Biochemist: The target is a cyclase from Bacteroidota, possibly a single domain of it: MATTIINSHKVESFAKWKQGFDAGESMRAQVGIIIKGVYQSVDDENHITVISEVPNADITRAILTGPGMKANMEKSGIISEPEIKILNQAI

The starting antibody Fv, numbered sequentially along each chain, is: VH: DVKLVESGGGLVKLGGSLKLSCAASGFDFEDSRMSWVRQTPEKRLELVATILPFGGITYHPDTMKGRFTISRDNAKNTLYLQMSSLKSEDTALYYCARTAESSRLYSRYWGQGTTLTVSS VL: DVVMTQTPLSLPVSLGDPASISCRSSQSLVASGGNTYLHWYLQKPGQSPKLLIYKVSNRASGVPDKFSGSGSGTDFTLKISRVEAEDQGVYFCSQNLYMPDTFGGGTKLEIK

Structure prediction before any mutation:
Amino acid sequence: MATTIINSHKVESFAKWKQGFDAGESMRAQVGIIIKGVYQSVDDENHITVISEVPNADITRAILTGPGMKANMEKSGIISEPEIKILNQAI
Amino acid sequence: DVKLVESGGGLVKLGGSLKLSCAASGFDFEDSRMSWVRQTPEKRLELVATILPFGGITYHPDTMKGRFTISRDNAKNTLYLQMSSLKSEDTALYYCARTAESSRLYSRYWGQGTTLTVSS
Amino acid sequence: DVVMTQTPLSLPVSLGDPASISCRSSQSLVASGGNTYLHWYLQKPGQSPKLLIYKVSNRASGVPDKFSGSGSGTDFTLKISRVEAEDQGVYFCSQNLYMPDTFGGGTKLEIK
């Protein structure tokens, strides 16, 4: 059962964040994470929203609550608490 | 200088258990994707397990279902493979492997391997 | 699982001659970001495998430019412009886009 994740946060710069995002490509593919889109706020190019699909909520829980989440945020230049929505499709 | 040293191999009877270890140095172990790969007597290479950085997510091929468990101790820079219900087809040379990736580069380093022999 | 098919399995080559090894995957190895996750390893006699070429055509650190990789999608080739004694061993292609990582059956290169 696939789960939709909407994840938003502020970053130091889009370019720094994108370097880290691009470096994760093979790892995301291997866990079955599908990137549906990456968006910048119309009001702030450094306010990033990623929409993704994951194979199940357990993958999401492991990422969000796992060791190293804080370190990954710092390496990617994430400077705010992430807003994360974990969603089932209703319609 | 990346260094990976596997240990713990040996002769084990059918249905037995064994735990392999891999001591790592020369890189940021905690932030590395680690794997066990085995080479059969026929020289074929097969992934046995993968563990993501920090240790929250692991993968095992369906053929290893419930018999093998990869884990890591990031404080000791050590990778483990717990094996149980061993079968004759598990006889192989087991390698510890590290994958490092950035936006521009990719690398994979292998240790020297440790041999498991499963006998009846 | 992605099946990786290598040919030939045995490759005897005269010293100084070129060599070519083929690898075919059962499905495309192109990721959504455009990178192709096909790699080549060399296992010299008595040694562990070492990365030779990553992402189709990029030489790993310390690998001489006589080694070149090419291909796209599902069909890949490793070429050695002039084979020397130290190039002997088993060459493997591999993919790590899809879980599990899979490997070709190997090509044993020997000086005849």

Structural biologist: All the structures and binding effects here come from computation rather than measurement.

Biochemist: For the first round, consider VH R33Q with VL G34P/Y98Q/D101T. Does that raise, lower or preserve predicted binding?

Structural biologist: It lowers it. VH Arg33 hydrogen-bonds to target Ser26 and Gln30 and lies against Met27, while the shorter glutamine keeps only the Gln30 bond. VL Thr101 also gives up the aspartate's bond to Gln30. The other two positions hardly engage the target. The lost bonds may explain the drop, but no substitution is tested alone.

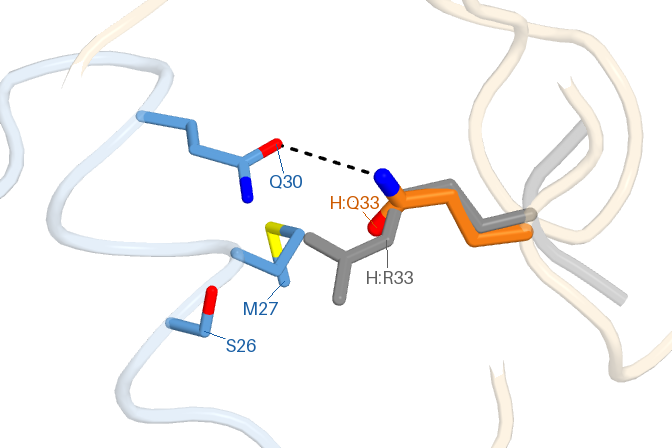
VH R33Q near target Ser26, Met27 and Gln30, with the old side chain gray, the new one orange and target residues blue. These views use one predicted model apiece and draw its polar contacts as dashes; the text goes by what most predictions agree on, which may be fewer bonds.

Biochemist: Is VL G33L/N96D/Y98R predicted to bind worse than the baseline, our best design so far?

Structural biologist: No, better, and it becomes the baseline. In CDR-L1, Leu33 keeps the glycine's backbone hydrogen bond to target Glu25 and adds packing against Asp22 and Glu25. VL Asp96 retains the backbone bond to Gln30, and VL Arg98 makes no lasting contact. The leucine's added surface is a plausible contributor.

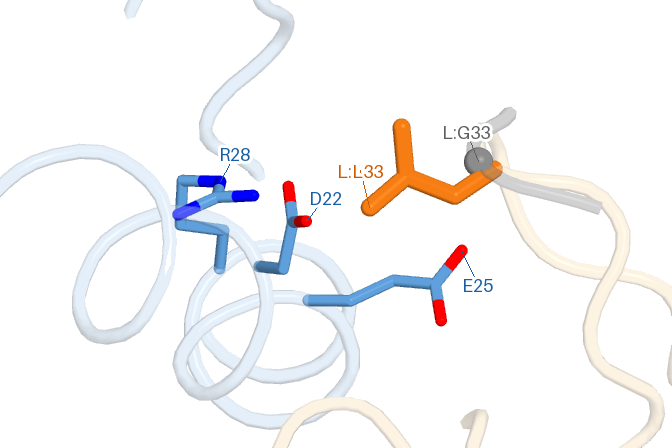
VL G33L beside target Asp22, Glu25 and Arg28.

Biochemist: Is VL Y37L/D96Y/L97Q/D101N worth pursuing for binding?

Structural biologist: No, it is predicted to bind far worse. These positions normally hold target Glu25, Ser26, Ala29 and Gln30, all on one helix. Changing them together may remove too much support, but the variant's placement is too uncertain to describe new contacts.

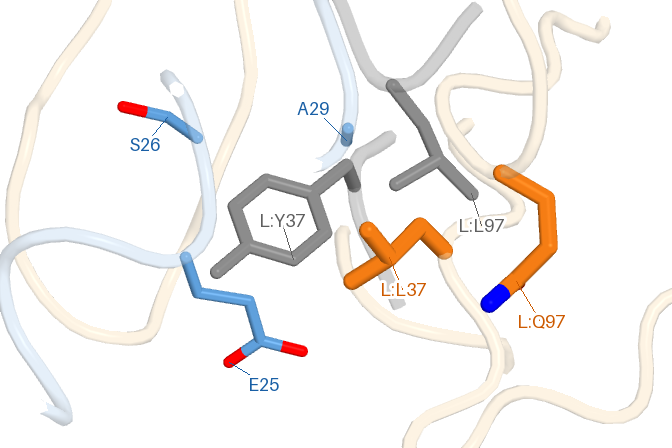
VL Y37L/L97Q with target Glu25, Ser26 and Ala29.

Biochemist: How does VH D31E/G55I/E101L affect the thermodynamic favourability of binding?

Structural biologist: The computed favourability goes down. VH Glu31 preserves the salt bridge to target Lys75, though VH Asp28 loses its own. VH Ile55 gains packing on Ile63, but VH Leu101 cannot make the glutamate's hydrogen bond to Ser26. The new hydrophobic contact may not repay those polar losses.

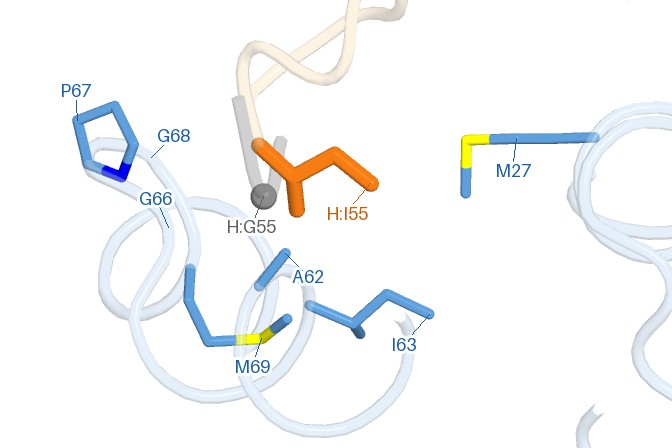
VH G55I near target Ala62, Ile63, Gly66 and Pro67.

Biochemist: Tell me whether VH D31Q/F54Y/S103G with VL L97D gains or loses affinity.

Structural biologist: It loses predicted affinity. VH Tyr54 meets target Pro67, Gly68 and Ala71 more fully than the phenylalanine does. However, neutral VH Gln31 trades the Lys75 salt bridge for a hydrogen bond, VL Asp97 loses the leucine's packing on Ala29, and VH Gly103 only grazes Ala23. I can't single out a cause.

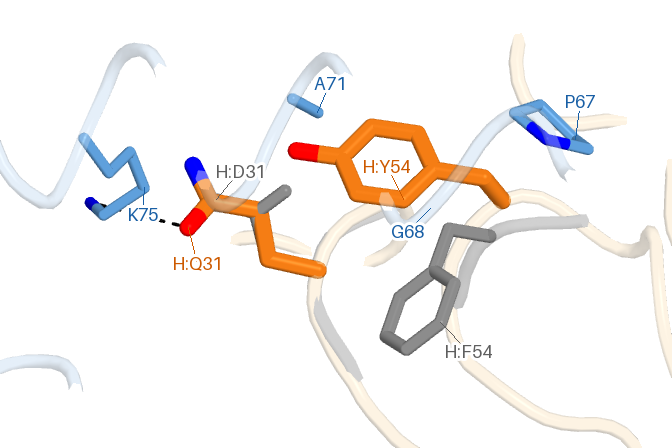
VH F54Y/D31Q near target Pro67, Gly68, Ala71 and Lys75, with the old binder laid onto the new pose.

Biochemist: Consider VH D31L/R33D with VL Y37M/L97Y. Which way does binding move?

Structural biologist: Down, in the prediction. VH Leu31 loses the salt bridge to target Lys75, VH Asp33 loses the hydrogen bond to Gln30, and VL Met37 lacks the hydroxyl that bonds to Glu25. VL Tyr97 adds a backbone bond with Gln30 and CDR-L1 reaches Phe21 and Ile35, apparently without making up the difference.

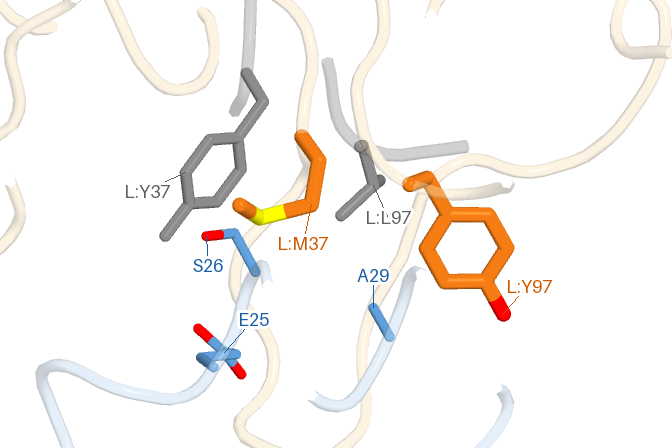
VL Y37M/L97Y beside target Glu25, Ser26 and Ala29.

Biochemist: Does VH D31S/Y59I with VL L97S/M99S bind worse than the baseline?

Structural biologist: No, it is predicted to bind better, so all four carry forward. VH Ile59 packs against target Gln30, where the tyrosine has no persistent contact. VL Ser99 keeps the methionine's packing on Gln30 and adds a hydrogen bond to its backbone. VL Ser32 also bonds to the Ile35 backbone. The Lys75 salt bridges and VL Leu97's packing on Ala29 disappear, so they seem dispensable here.

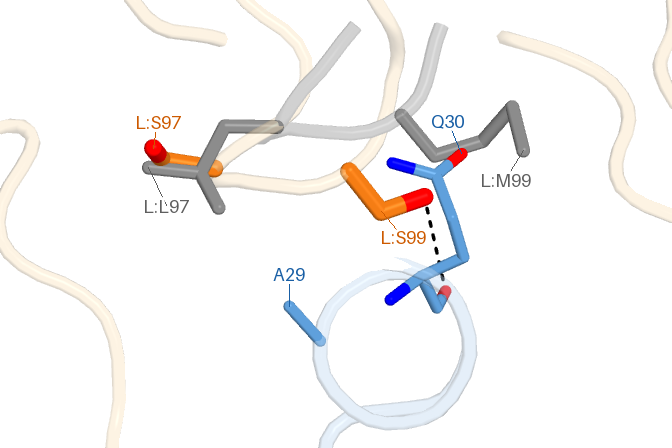
VL M99S/L97S next to target Ala29 and Gln30.

Biochemist: Is VH I59T with VL G34W worth pursuing?

Structural biologist: No, its predicted binding is weaker. The smaller, more polar VH Thr59 only brushes target Gln30, losing the isoleucine's packing. VL Trp34 keeps the glycine's backbone bond to Glu25, but its ring gains no contact. Either lost packing or unhelpful bulk could be responsible.

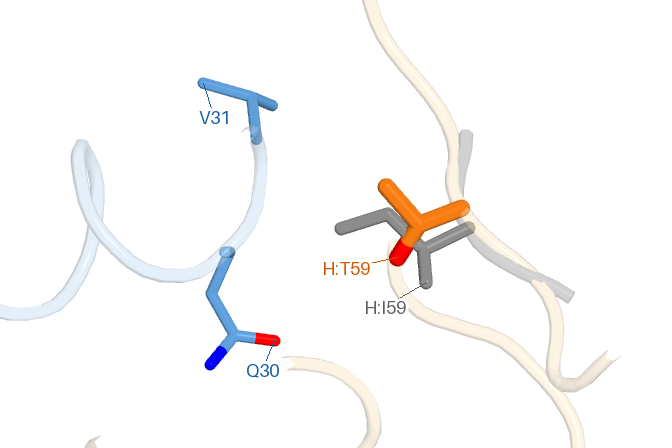
VH I59T near target Gln30 and Val31.

Biochemist: What does VH G56W do to the favourability of binding?

Structural biologist: It goes up in the model, giving a new baseline. This CDR-H2 glycine scarcely reaches target Pro67. Tryptophan settles against Met27, Gly66 and Met69 and hydrogen-bonds to the Pro67 backbone, while neighbouring VH Ile57 gains Val31. A large ring that can also donate a hydrogen bond seems well suited to nonpolar surface edged by exposed backbone.

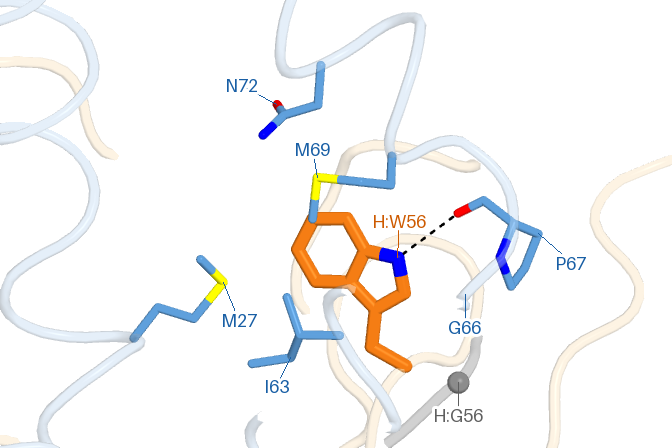
VH G56W among target Met27, Ile63, Gly66, Pro67, Met69 and Asn72.

Biochemist: Tell me whether VH L52F gains or loses affinity.

Structural biologist: It loses a great deal of predicted affinity. Phenylalanine keeps the leucine's contact with target Met27 and adds Val31, but VH Trp56 comes away from Met27 and Met69, and VL Ser32 loses its bond to Ile35. I infer that the larger ring crowds the site and disturbs more useful contacts.

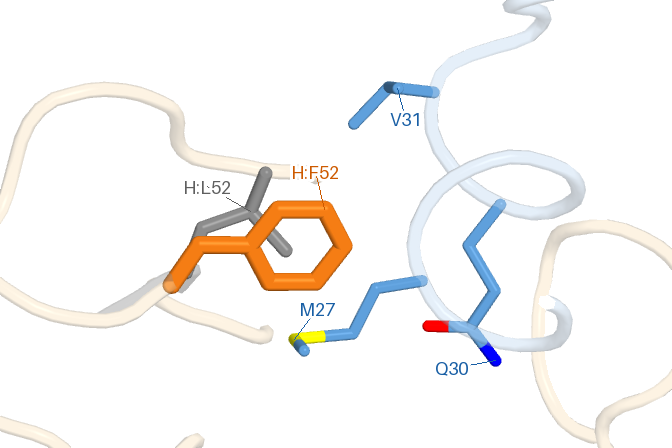
VH L52F beside target Met27, Gln30 and Val31.

Biochemist: Consider VH W56G/I57G. Does it raise, lower or preserve binding?

Structural biologist: It lowers predicted binding sharply. The tryptophan's packing and hydrogen bond vanish, as does VH Ile57's hold on target Val31, Ile59 and Ile63. Glycines leave this hydrophobic patch largely uncovered and may loosen the loop. The result fits the tryptophan's earlier benefit, though it doesn't isolate the isoleucine's share.

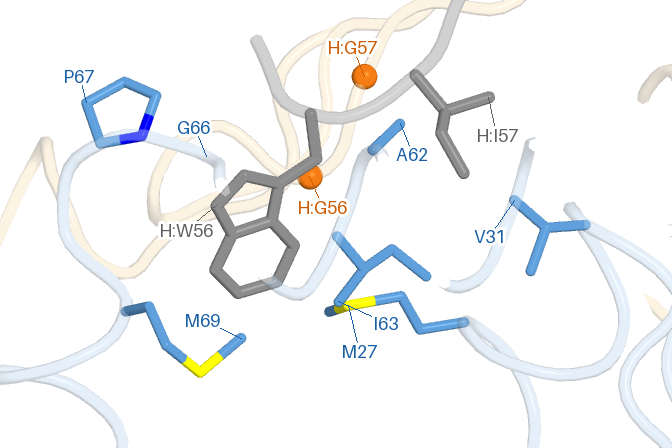
VH W56G/I57G facing target Met27, Val31, Ile63, Pro67 and Met69.

Biochemist: Is VL S32V a worse binder than the baseline?

Structural biologist: Yes, far worse by prediction. The serine packs against target Ile35, on a strand, and hydrogen-bonds to its backbone. Valine has no hydroxyl and instead makes a backbone bond to Glu25. Neighbouring VL Leu33 loses Ile35 too, and VL Gly34 and Asn35 lose Glu25. That small polar side chain probably positions the whole loop.

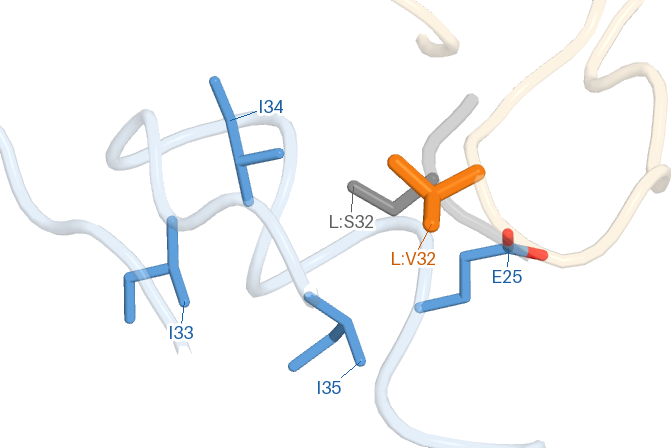
VL S32V near target Glu25, Ile33, Ile34 and Ile35.

Biochemist: Does VH I57L with VL S97W merit pursuing?

Structural biologist: No, it is expected to bind worse. VL Trp97 covers target Glu25, Ser26 and Ala29, much more than the serine does. But VH Leu57 loses Ile63 while keeping Val31 and Ile59, and VH Trp56 slips off Met27 and Gly66. Either the changed branching or the added bulk may shift the fit.

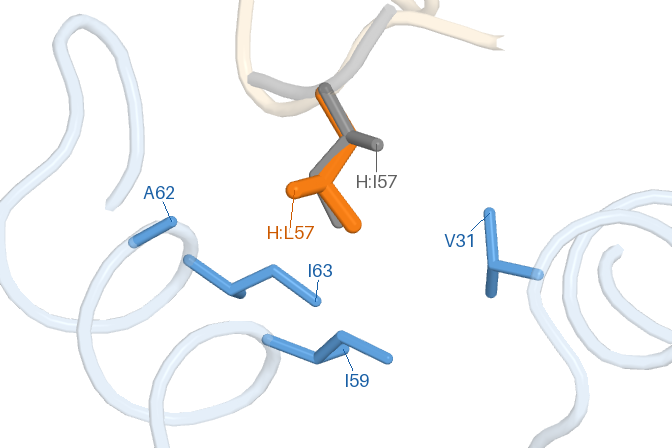
VH I57L against target Val31, Ile59, Ala62 and Ile63.

Biochemist: How is the favourability of binding affected by VL Y37H?

Structural biologist: The modelled favourability goes down. Like tyrosine, histidine hydrogen-bonds to target Glu25 and packs against Glu25 and Ser26, so the contacts don't explain the drop. The shorter side chain may simply make them with poorer geometry.

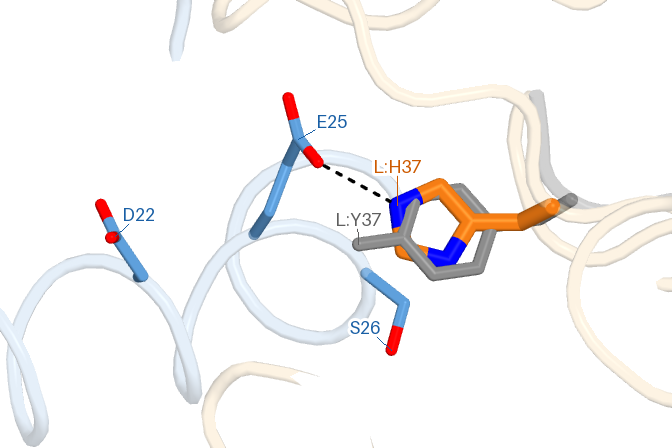
VL Y37H beside target Asp22, Glu25 and Ser26.

Biochemist: Does VH F54L with VL A31R gain or lose affinity?

Structural biologist: It gains predicted affinity and becomes the baseline. VL Ala31 merely rests against target Glu25. Arginine adds a salt bridge to that acid, packing on Ala29 and a hydrogen bond to the target's Ile33 backbone. At VH 54, phenylalanine's contacts with Pro67 and Gly68 give way to leucine's with Ile63, Gly68 and Met69. Both could help, even though VH Leu52 and Trp56 leave Met27.

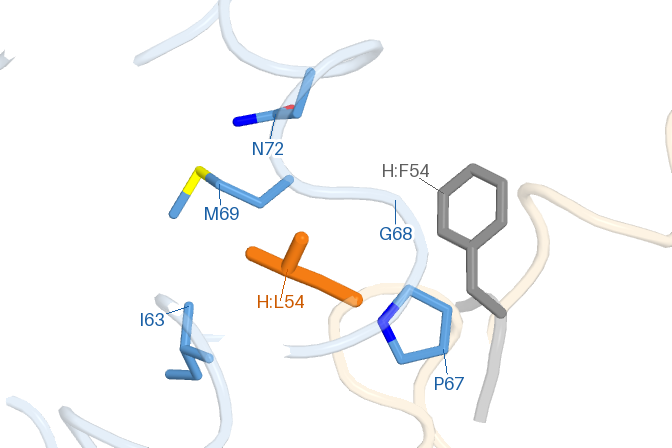
VH F54L near target Ile63, Pro67, Gly68, Met69 and Asn72, with the old binder laid onto the new pose.

Biochemist: Consider VH I57V/E101W/Y106S. What happens to binding?

Structural biologist: It is predicted to fall steeply. VH Val57 loses the isoleucine's packing on target Val31, Ala62 and Ile63. In CDR-H3, Trp101 still touches Ser26 but lacks the glutamate's hydrogen bonds, and Ser106 loses an already marginal contact. Hydrophobic and polar anchors weaken together, so either may matter.

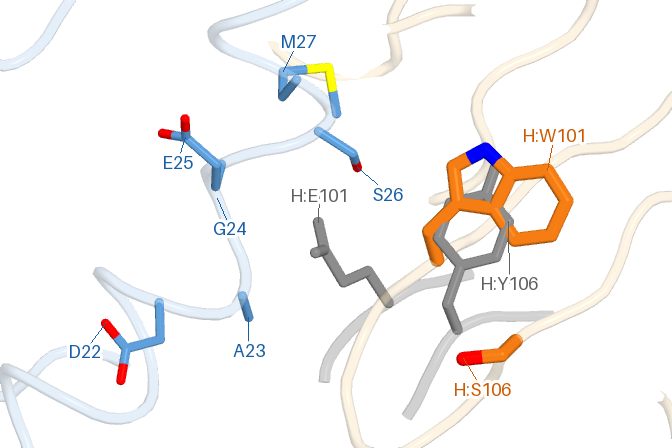
VH E101W/Y106S along target Asp22 through Met27.

Biochemist: Is VH E101D worse at binding than the baseline?

Structural biologist: Yes, the prediction is much worse. Aspartate keeps the charge and a hydrogen bond to target Ser26, but loses the bond to its backbone and the packing on Ala23. VH Ser103 also leaves Gln19. Glutamate's extra methylene seems to provide necessary reach. Its polar tip probably matters too, since the variants with leucine or tryptophan here also fare worse.

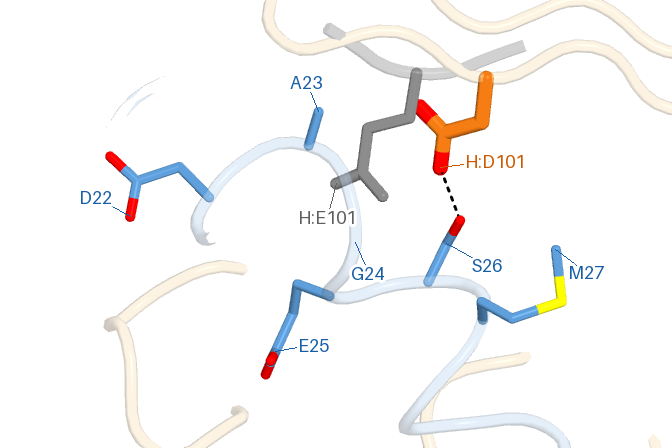
VH E101D along target Asp22 through Met27.

Biochemist: Which design is best overall?

Structural biologist: The one carrying VH D31S/F54L/G56W/Y59I and VL A31R/G33L/N96D/L97S/Y98R/M99S. It is predicted to bind far better than the start, with a confidently modelled interface: VH: DVKLVESGGGLVKLGGSLKLSCAASGFDFESSRMSWVRQTPEKRLELVATILPLGWITIHPDTMKGRFTISRDNAKNTLYLQMSSLKSEDTALYYCARTAESSRLYSRYWGQGTTLTVSS VL: DVVMTQTPLSLPVSLGDPASISCRSSQSLVRSLGNTYLHWYLQKPGQSPKLLIYKVSNRASGVPDKFSGSGSGTDFTLKISRVEAEDQGVYFCSQDSRSPDTFGGGTKLEIK

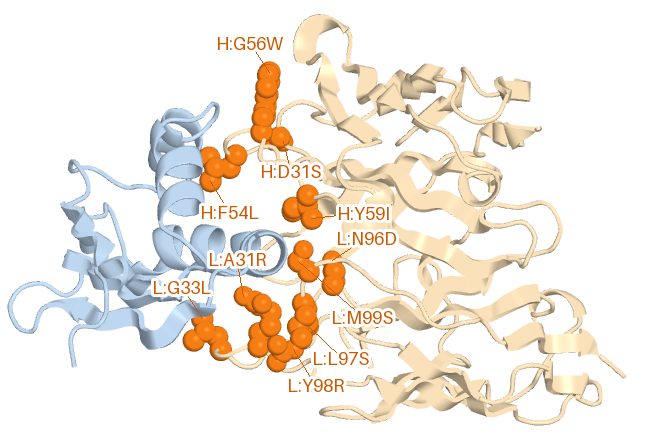
The final complex, with the target pale blue, the binder pale orange and side chains that differ from the start as orange spheres.

Biochemist: So what does this target want from a binder?

Structural biologist: The predictions favour well-fitted polar contacts along the helix bearing Glu25, Ser26 and Gln30. That means a positive arginine at VL 31 and tyrosine at VL 37 for Glu25, and a full-length glutamate at VH 101 for Ser26. Around Gln30, VL Ser99 and Asp101 supply hydrogen bonds while VH Arg33 and Ile59 pack. At the neighbouring strand, a small hydroxyl side chain at VL 32 bonds to the Ile35 backbone, with VL Leu33 packing alongside.

For the hydrophobic surface around target Val31, Ile63, Pro67 and Met69, they favour tryptophan at VH 56, flanked by Leu54 and Ile57. Salt bridges to Lys75 appear optional.

They argue against enlarging VH Leu52 to phenylalanine, stripping VH 56 and 57 to glycine, or replacing VL Ser32 with valine. Even similar residues, such as aspartate for VH Glu101 or histidine for VL Tyr37, cost predicted binding, so length and shape appear to matter alongside chemistry.